Redesigning a nanobody against a Bacteriovoracaceae protein

The target is a 3-hydroxyacyl-CoA dehydrogenase C-terminal domain-containing protein from Bacteriovoracaceae.

Target sequence: MNHALNLIACKRKWSMASVLVERLKRGFIFMNKENTLVVIENNHPLYATISKHFATRSVEEALSSYETYDLVIDLSPLRTKNKVLFLKELVRTTKAEVISDLSLTWPEMVLQNCPKVSGAMSLLFFSPTQKVETFAKNPAAQKHIDDFLAVIEKSGVNHQDLKVGFHYPRAISMIINEAYFALEENLASPKDIDLAMKFGVNYPLGPIEWGDKIGLKYIVDLLNELYEITEDSRYRVSRELKLKGNQL

Starting nanobody, numbered sequentially: QVQLQESGGGLVQAGGSLRLSCAASGGKSSLLSMAWFRQAPGKAREFAAGINFLLDRTDYEDSVKGRFTISRDNAKNTMYLQMNSLKPEDTAVYYCAARRGFTRGGIREMDAYDYWGKGTQVTVSS

All structures and outcomes here are computed predictions, and none has been measured in a laboratory.

The first trial changes binder Leu54 to Tyr in CDR2, and modelling suggests that this enhances recognition of the target. The starting design has no reliable placement, whereas Tyr54 now rests against target Val59 and Leu78 and hydrogen-bonds to Glu60. Its broad ring plausibly suits this hydrophobic patch. The substitution is kept.

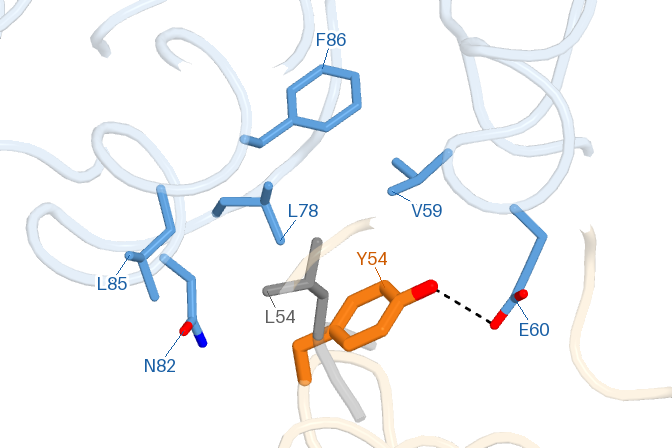
Leu54 to Tyr, with the old side chain gray, the new one orange, and target residues including Val59, Glu60 and Leu78 blue. Dashes in these pictures mark polar contacts in a single prediction; the text goes by what most predictions agree on, which may be fewer bonds.

For Leu32 to Val, Leu55 to Lys and Thr103 to Met, one in each CDR, the prediction is a large setback. Leu55 lay against target Glu41 and Pro77, while Leu32 only grazed Asn82 and Thr103 grazed Leu63. The variant no longer docks convincingly. Lost packing at position 55 is one possible cause, but the three effects cannot be separated. All are discarded.

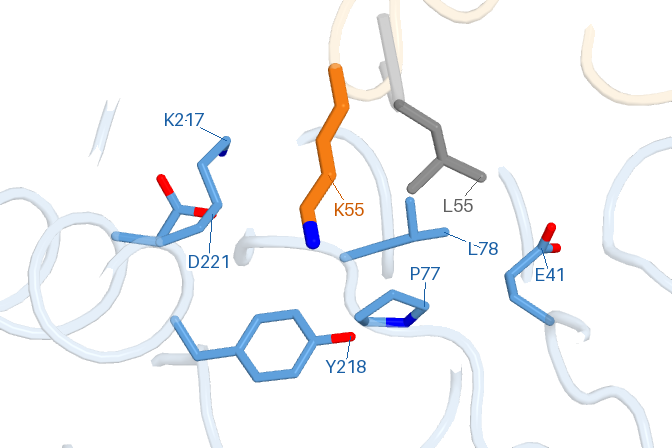
Leu55 to Lys, overlaid on the earlier pose near target Glu41, Pro77 and Leu78.

Lys28 to Asp in CDR1, Asp56 to Glu in CDR2 and Arg104 to Lys in CDR3 are together predicted to be favorable. Positions 28 and 56 previously lacked stable contacts and now brush target Lys81 and Lys217, respectively. Lys104 retains light contact with target Leu63, Ser64 and Tyr66, and binder Ser30 gains a hydrogen bond to Lys81. Replacing a positive charge with a negative one near that lysine may help. All three carry forward.

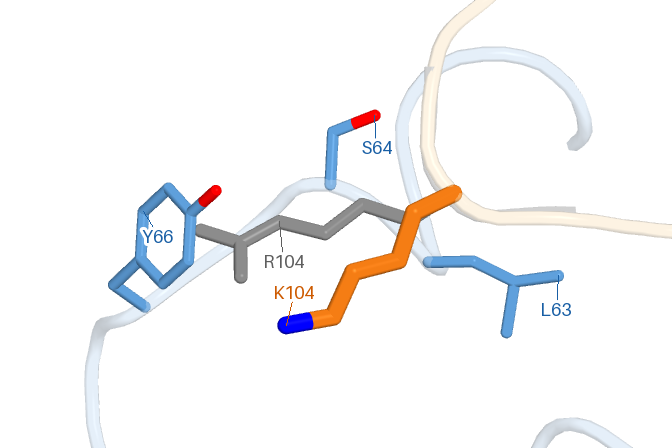
Arg104 to Lys beside target Leu63, Ser64 and Tyr66.

Adding Leu31 to Ile and Ser33 to Ala in CDR1, with Ile107 to Asn in CDR3, is expected to leave binding about the same. Position 31 stays out of steady contact, and position 33 stops brushing target Glu60. Where Ile107 hydrogen-bonded to Glu60 through its backbone, Asn107 both hydrogen-bonds to it and packs against it. Binder Leu55 also reaches target Leu78. These contacts bring no clear net gain, so the best design so far stands.

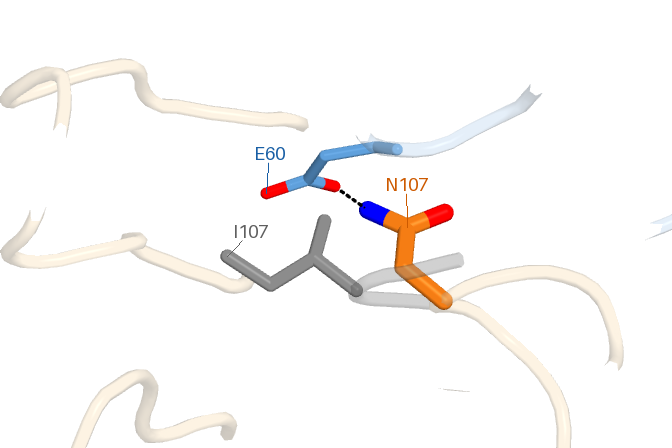
Ile107 to Asn beside target Glu60.

With Arg99 to Lys, Gly105 to Tyr and Ile107 to Asn, all in CDR3, the binder is predicted to hold the target more firmly. Asn107 packs against target Glu60 and forms a backbone-to-backbone hydrogen bond with it. Position 105 trades glancing contacts with target Glu60 and Ser64 for one with Ala62. Meanwhile, Glu60 loses its salt bridge to position 99 and its hydrogen bond to Tyr54, suggesting that neither is essential. The three are kept, though none can be credited alone.

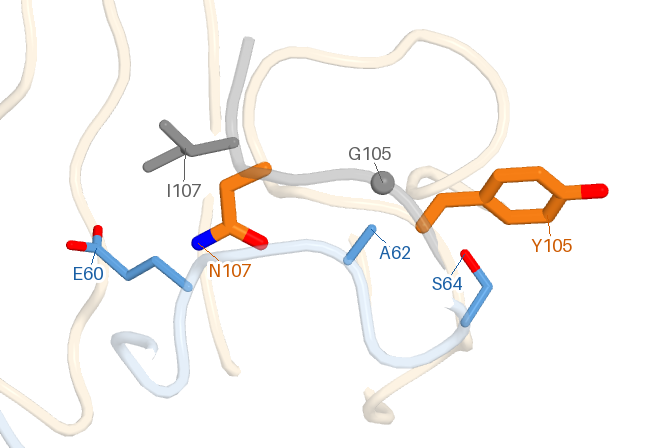
Ile107 to Asn and Gly105 to Tyr with target Glu60, Ala62 and Ser64.

Consider Tyr54 to Phe with Tyr105 to Ala, which greatly worsens predicted binding. Tyr54 covered target Val59 and Leu78, and Tyr105 skimmed Ala62; now no dependable complex emerges. Phenylalanine keeps the ring but lacks the hydroxyl, while alanine removes most of a side chain. Since Tyr54 had already lost its bond to Glu60, the contacts offer no clear explanation. Both tyrosines stay.

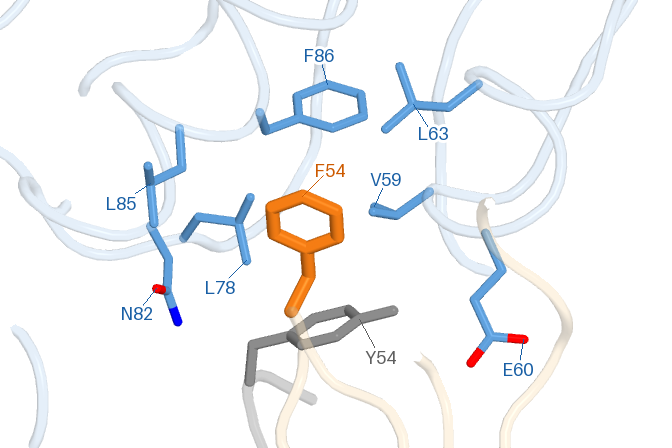
Tyr54 to Phe near target Val59, Glu60 and Leu78.

Modelling suggests that Leu32 to Glu, alone in CDR1, severely hinders recognition. Leu32 made only marginal contact with target Asn82, yet the binder's placement becomes uncertain. Leucine may support the loop's shape, which would also fit the earlier setback involving valine here. The substitution is dropped.

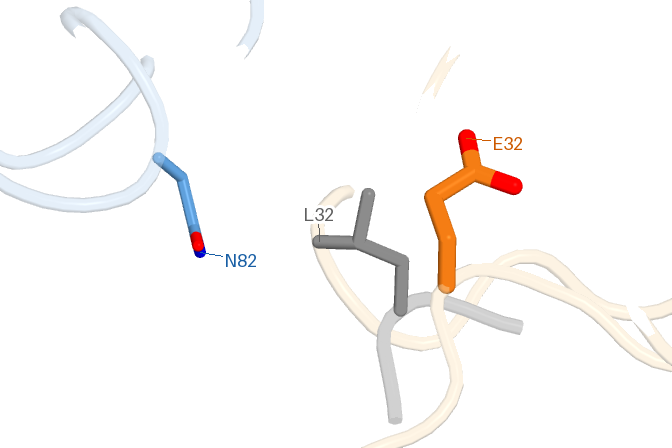
Leu32 to Glu beside target Asn82.

Tyr54 to Arg in CDR2, with Arg100 to Lys and Gly106 to Ser in CDR3, amounts to a large predicted setback. Arg100 lightly touched target Leu85, and Gly106 skirted Glu60, Glu61 and Ala62. The variant has no settled binding mode. Arginine's charge may suit the Val59 and Leu78 patch poorly, or CDR3 may need glycine's backbone freedom. None is retained.

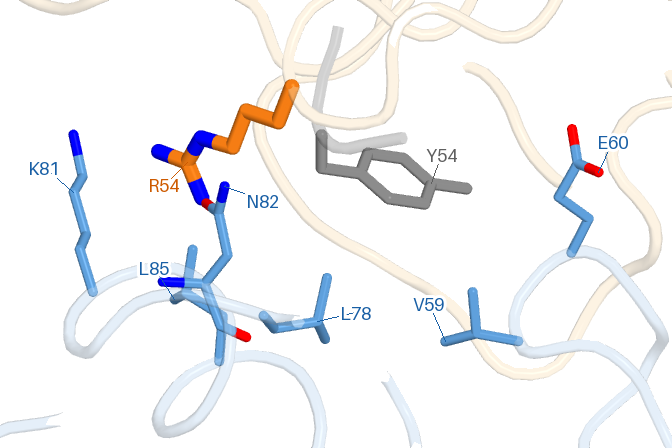
Tyr54 to Arg, overlaid on the earlier pose near target Val59, Glu60 and Leu78.

Leu55 to Pro in CDR2, with Phe102 to Leu and Thr103 to Ile in CDR3, is computed to be strongly unfavorable. Leu55 sat against target Glu41, Val59 and Pro77, Phe102 nestled among Val59, Asn82, Leu85, Phe86 and Glu89, and Thr103 brushed Leu63 and Glu89. No reliable arrangement replaces these contacts. Leucine may underfill the phenylalanine's space, and proline may distort CDR2. The best design so far is unchanged.

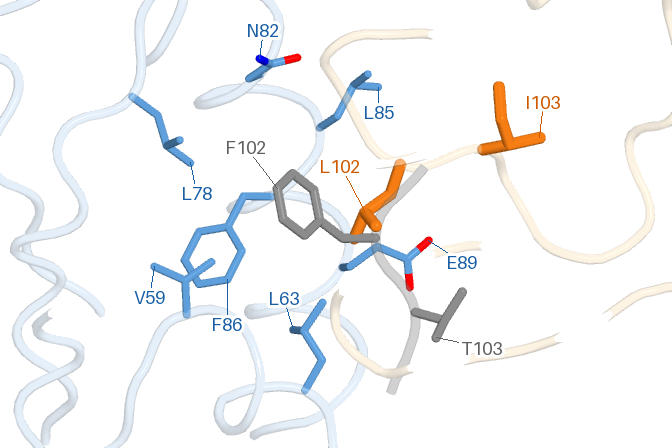
Phe102 to Leu and Thr103 to Ile near target Val59, Leu63, Leu85, Phe86 and Glu89.

Reverting Tyr54 to Leu, Lys104 to Arg and Asn107 to Ile is expected to make binding far weaker. Previously, Tyr54 covered its hydrophobic patch, the Lys104 backbone hydrogen-bonded to target Leu63 and Glu89, and Asn107 engaged Glu60. The binder now cannot be placed with confidence. Arg104 and Ile107 both appeared in earlier docked designs, making Leu54 the likeliest cause, although this trial does not isolate it. The reversions are discarded.

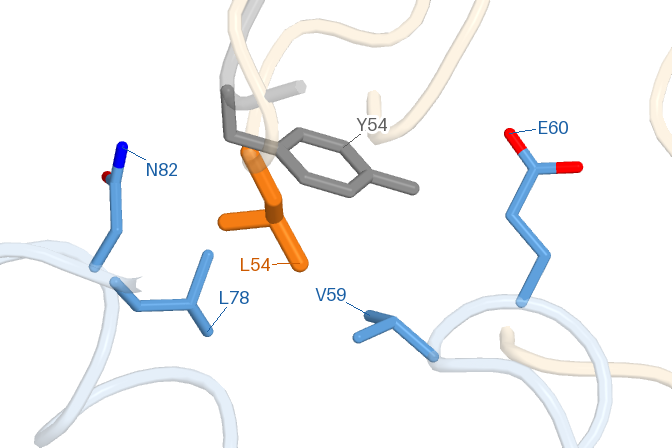
Tyr54 to Leu with target Val59, Glu60, Leu78 and Asn82.

With Ser33 to Ala in CDR1 and Asp111 to Asn in CDR3, the modelled binder holds the target more firmly. Neither position makes lasting contact with the target before or after, so direct contacts do not explain the gain. An effect on loop shape or overall charge is possible. Both carry forward.

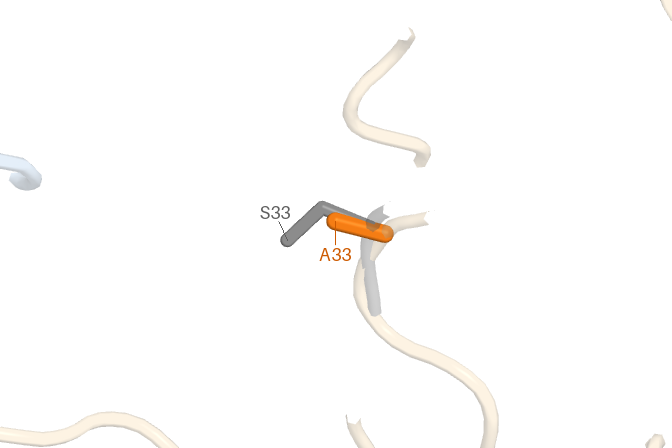
Ser33 to Ala, with no target residue close enough to draw.

Next come Ser29 to Thr and Ser30 to Asp in CDR1, with Asn107 to Gln in CDR3, which together worsen predicted binding. Ser30 only grazed target Lys81, whereas Asp30 packs against it and forms a salt bridge. Gln107 preserves the packing and backbone hydrogen bond with target Glu60, and position 29 still lacks a steady partner. The contacts leave the decline unexplained, and show that a new salt bridge guarantees no benefit. The set is dropped.

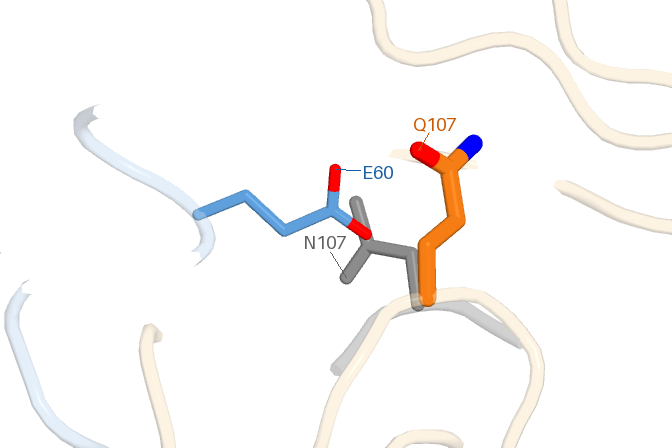
Asn107 to Gln beside target Glu60.

Modelling suggests that Tyr54 to Ala, Leu55 to Arg and Thr103 to Ala together sharply hinder recognition. Tyr54 lay against target Val59, Leu78 and Asn82, Leu55 against Glu41, Val59 and Pro77, and Thr103 just reached Leu63. Convincing docking disappears, plausibly because CDR2 loses a ring and gains a charge where it had hydrophobic packing. None is kept.

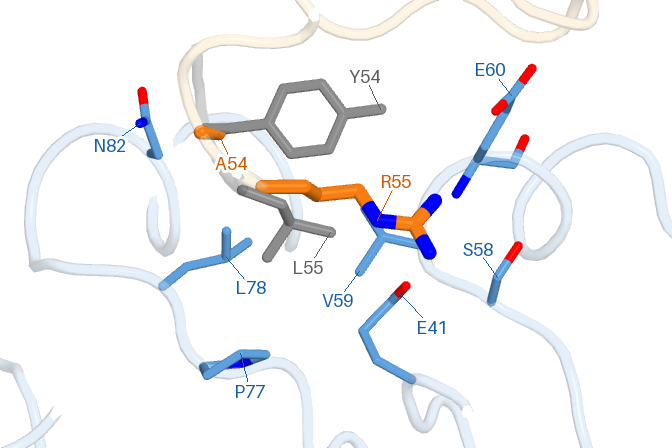
Leu55 to Arg and Tyr54 to Ala, overlaid on the earlier pose near target Glu41, Val59, Pro77 and Leu78.

For Ser30 to Trp and Leu31 to Ile in CDR1, the prediction is a roughly neutral change. In place of serine's light touch on target Lys81, Trp30 leans on Lys81 and Asn82 and hydrogen-bonds to the latter. Position 31 still has no stable contact. Stripping water from these polar residues may cost as much as the new contacts return. The best design so far stands.

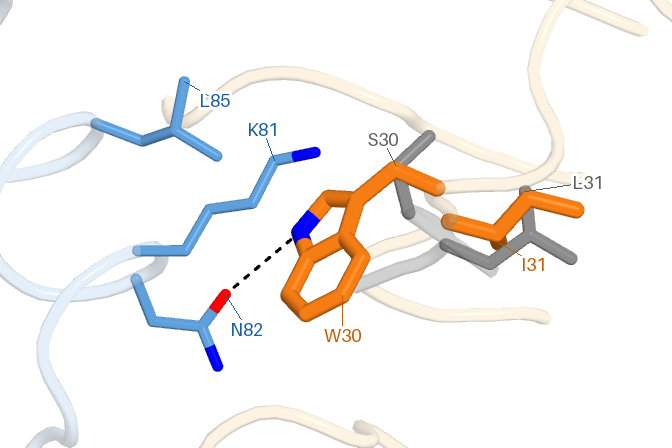
Ser30 to Trp and Leu31 to Ile with target Lys81, Asn82 and Leu85.

The overall best design comes from the eleventh trial. It carries Lys28 to Asp, Ser33 to Ala, Leu54 to Tyr, Asp56 to Glu, Arg99 to Lys, Arg104 to Lys, Gly105 to Tyr, Ile107 to Asn and Asp111 to Asn. It is predicted to be far better than the start, with a confidently modelled interface.

Final sequence: QVQLQESGGGLVQAGGSLRLSCAASGGDSSLLAMAWFRQAPGKAREFAAGINFYLERTDYEDSVKGRFTISRDNAKNTMYLQMNSLKPEDTAVYYCAAKRGFTKYGNREMNAYDYWGKGTQVTVSS

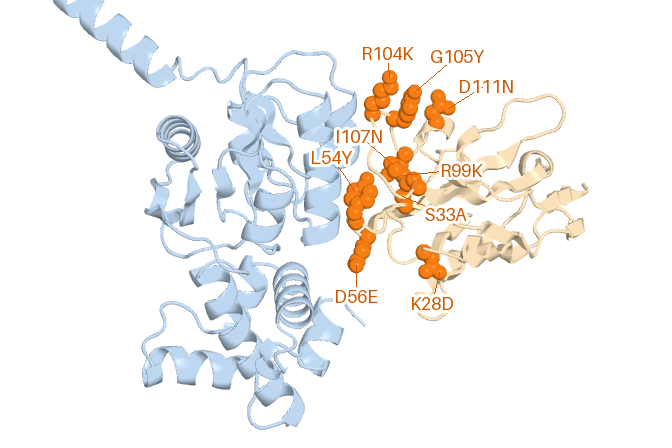
The final complex, with the target pale blue, the binder pale orange, and side chains that differ from the start as orange spheres.

The predictions favor a binder that surrounds target Val59 with aromatic and hydrophobic side chains: Tyr54 reaching toward Leu78 and Asn82, Leu55 toward Glu41 and Pro77, and Phe102 toward Leu85 and Phe86. Polar contacts complete the interface. Binder Arg57, never varied, forms a salt bridge with target Glu41 and a hydrogen bond to Asn43, while binder Asn107 meets target Glu60 through packing and a backbone hydrogen bond. Only Tyr54 has a benefit shown in isolation.

The predictions also favor keeping binder Leu32 and avoiding glutamate there. Less certainly, since these changes came in groups, they argue against replacing Tyr54, putting a positive charge or proline at 55, or shrinking Phe102 or Tyr105. Extra contacts between position 30 and target Lys81 or Asn82 bring no predicted gain in the aspartate and tryptophan variants tried.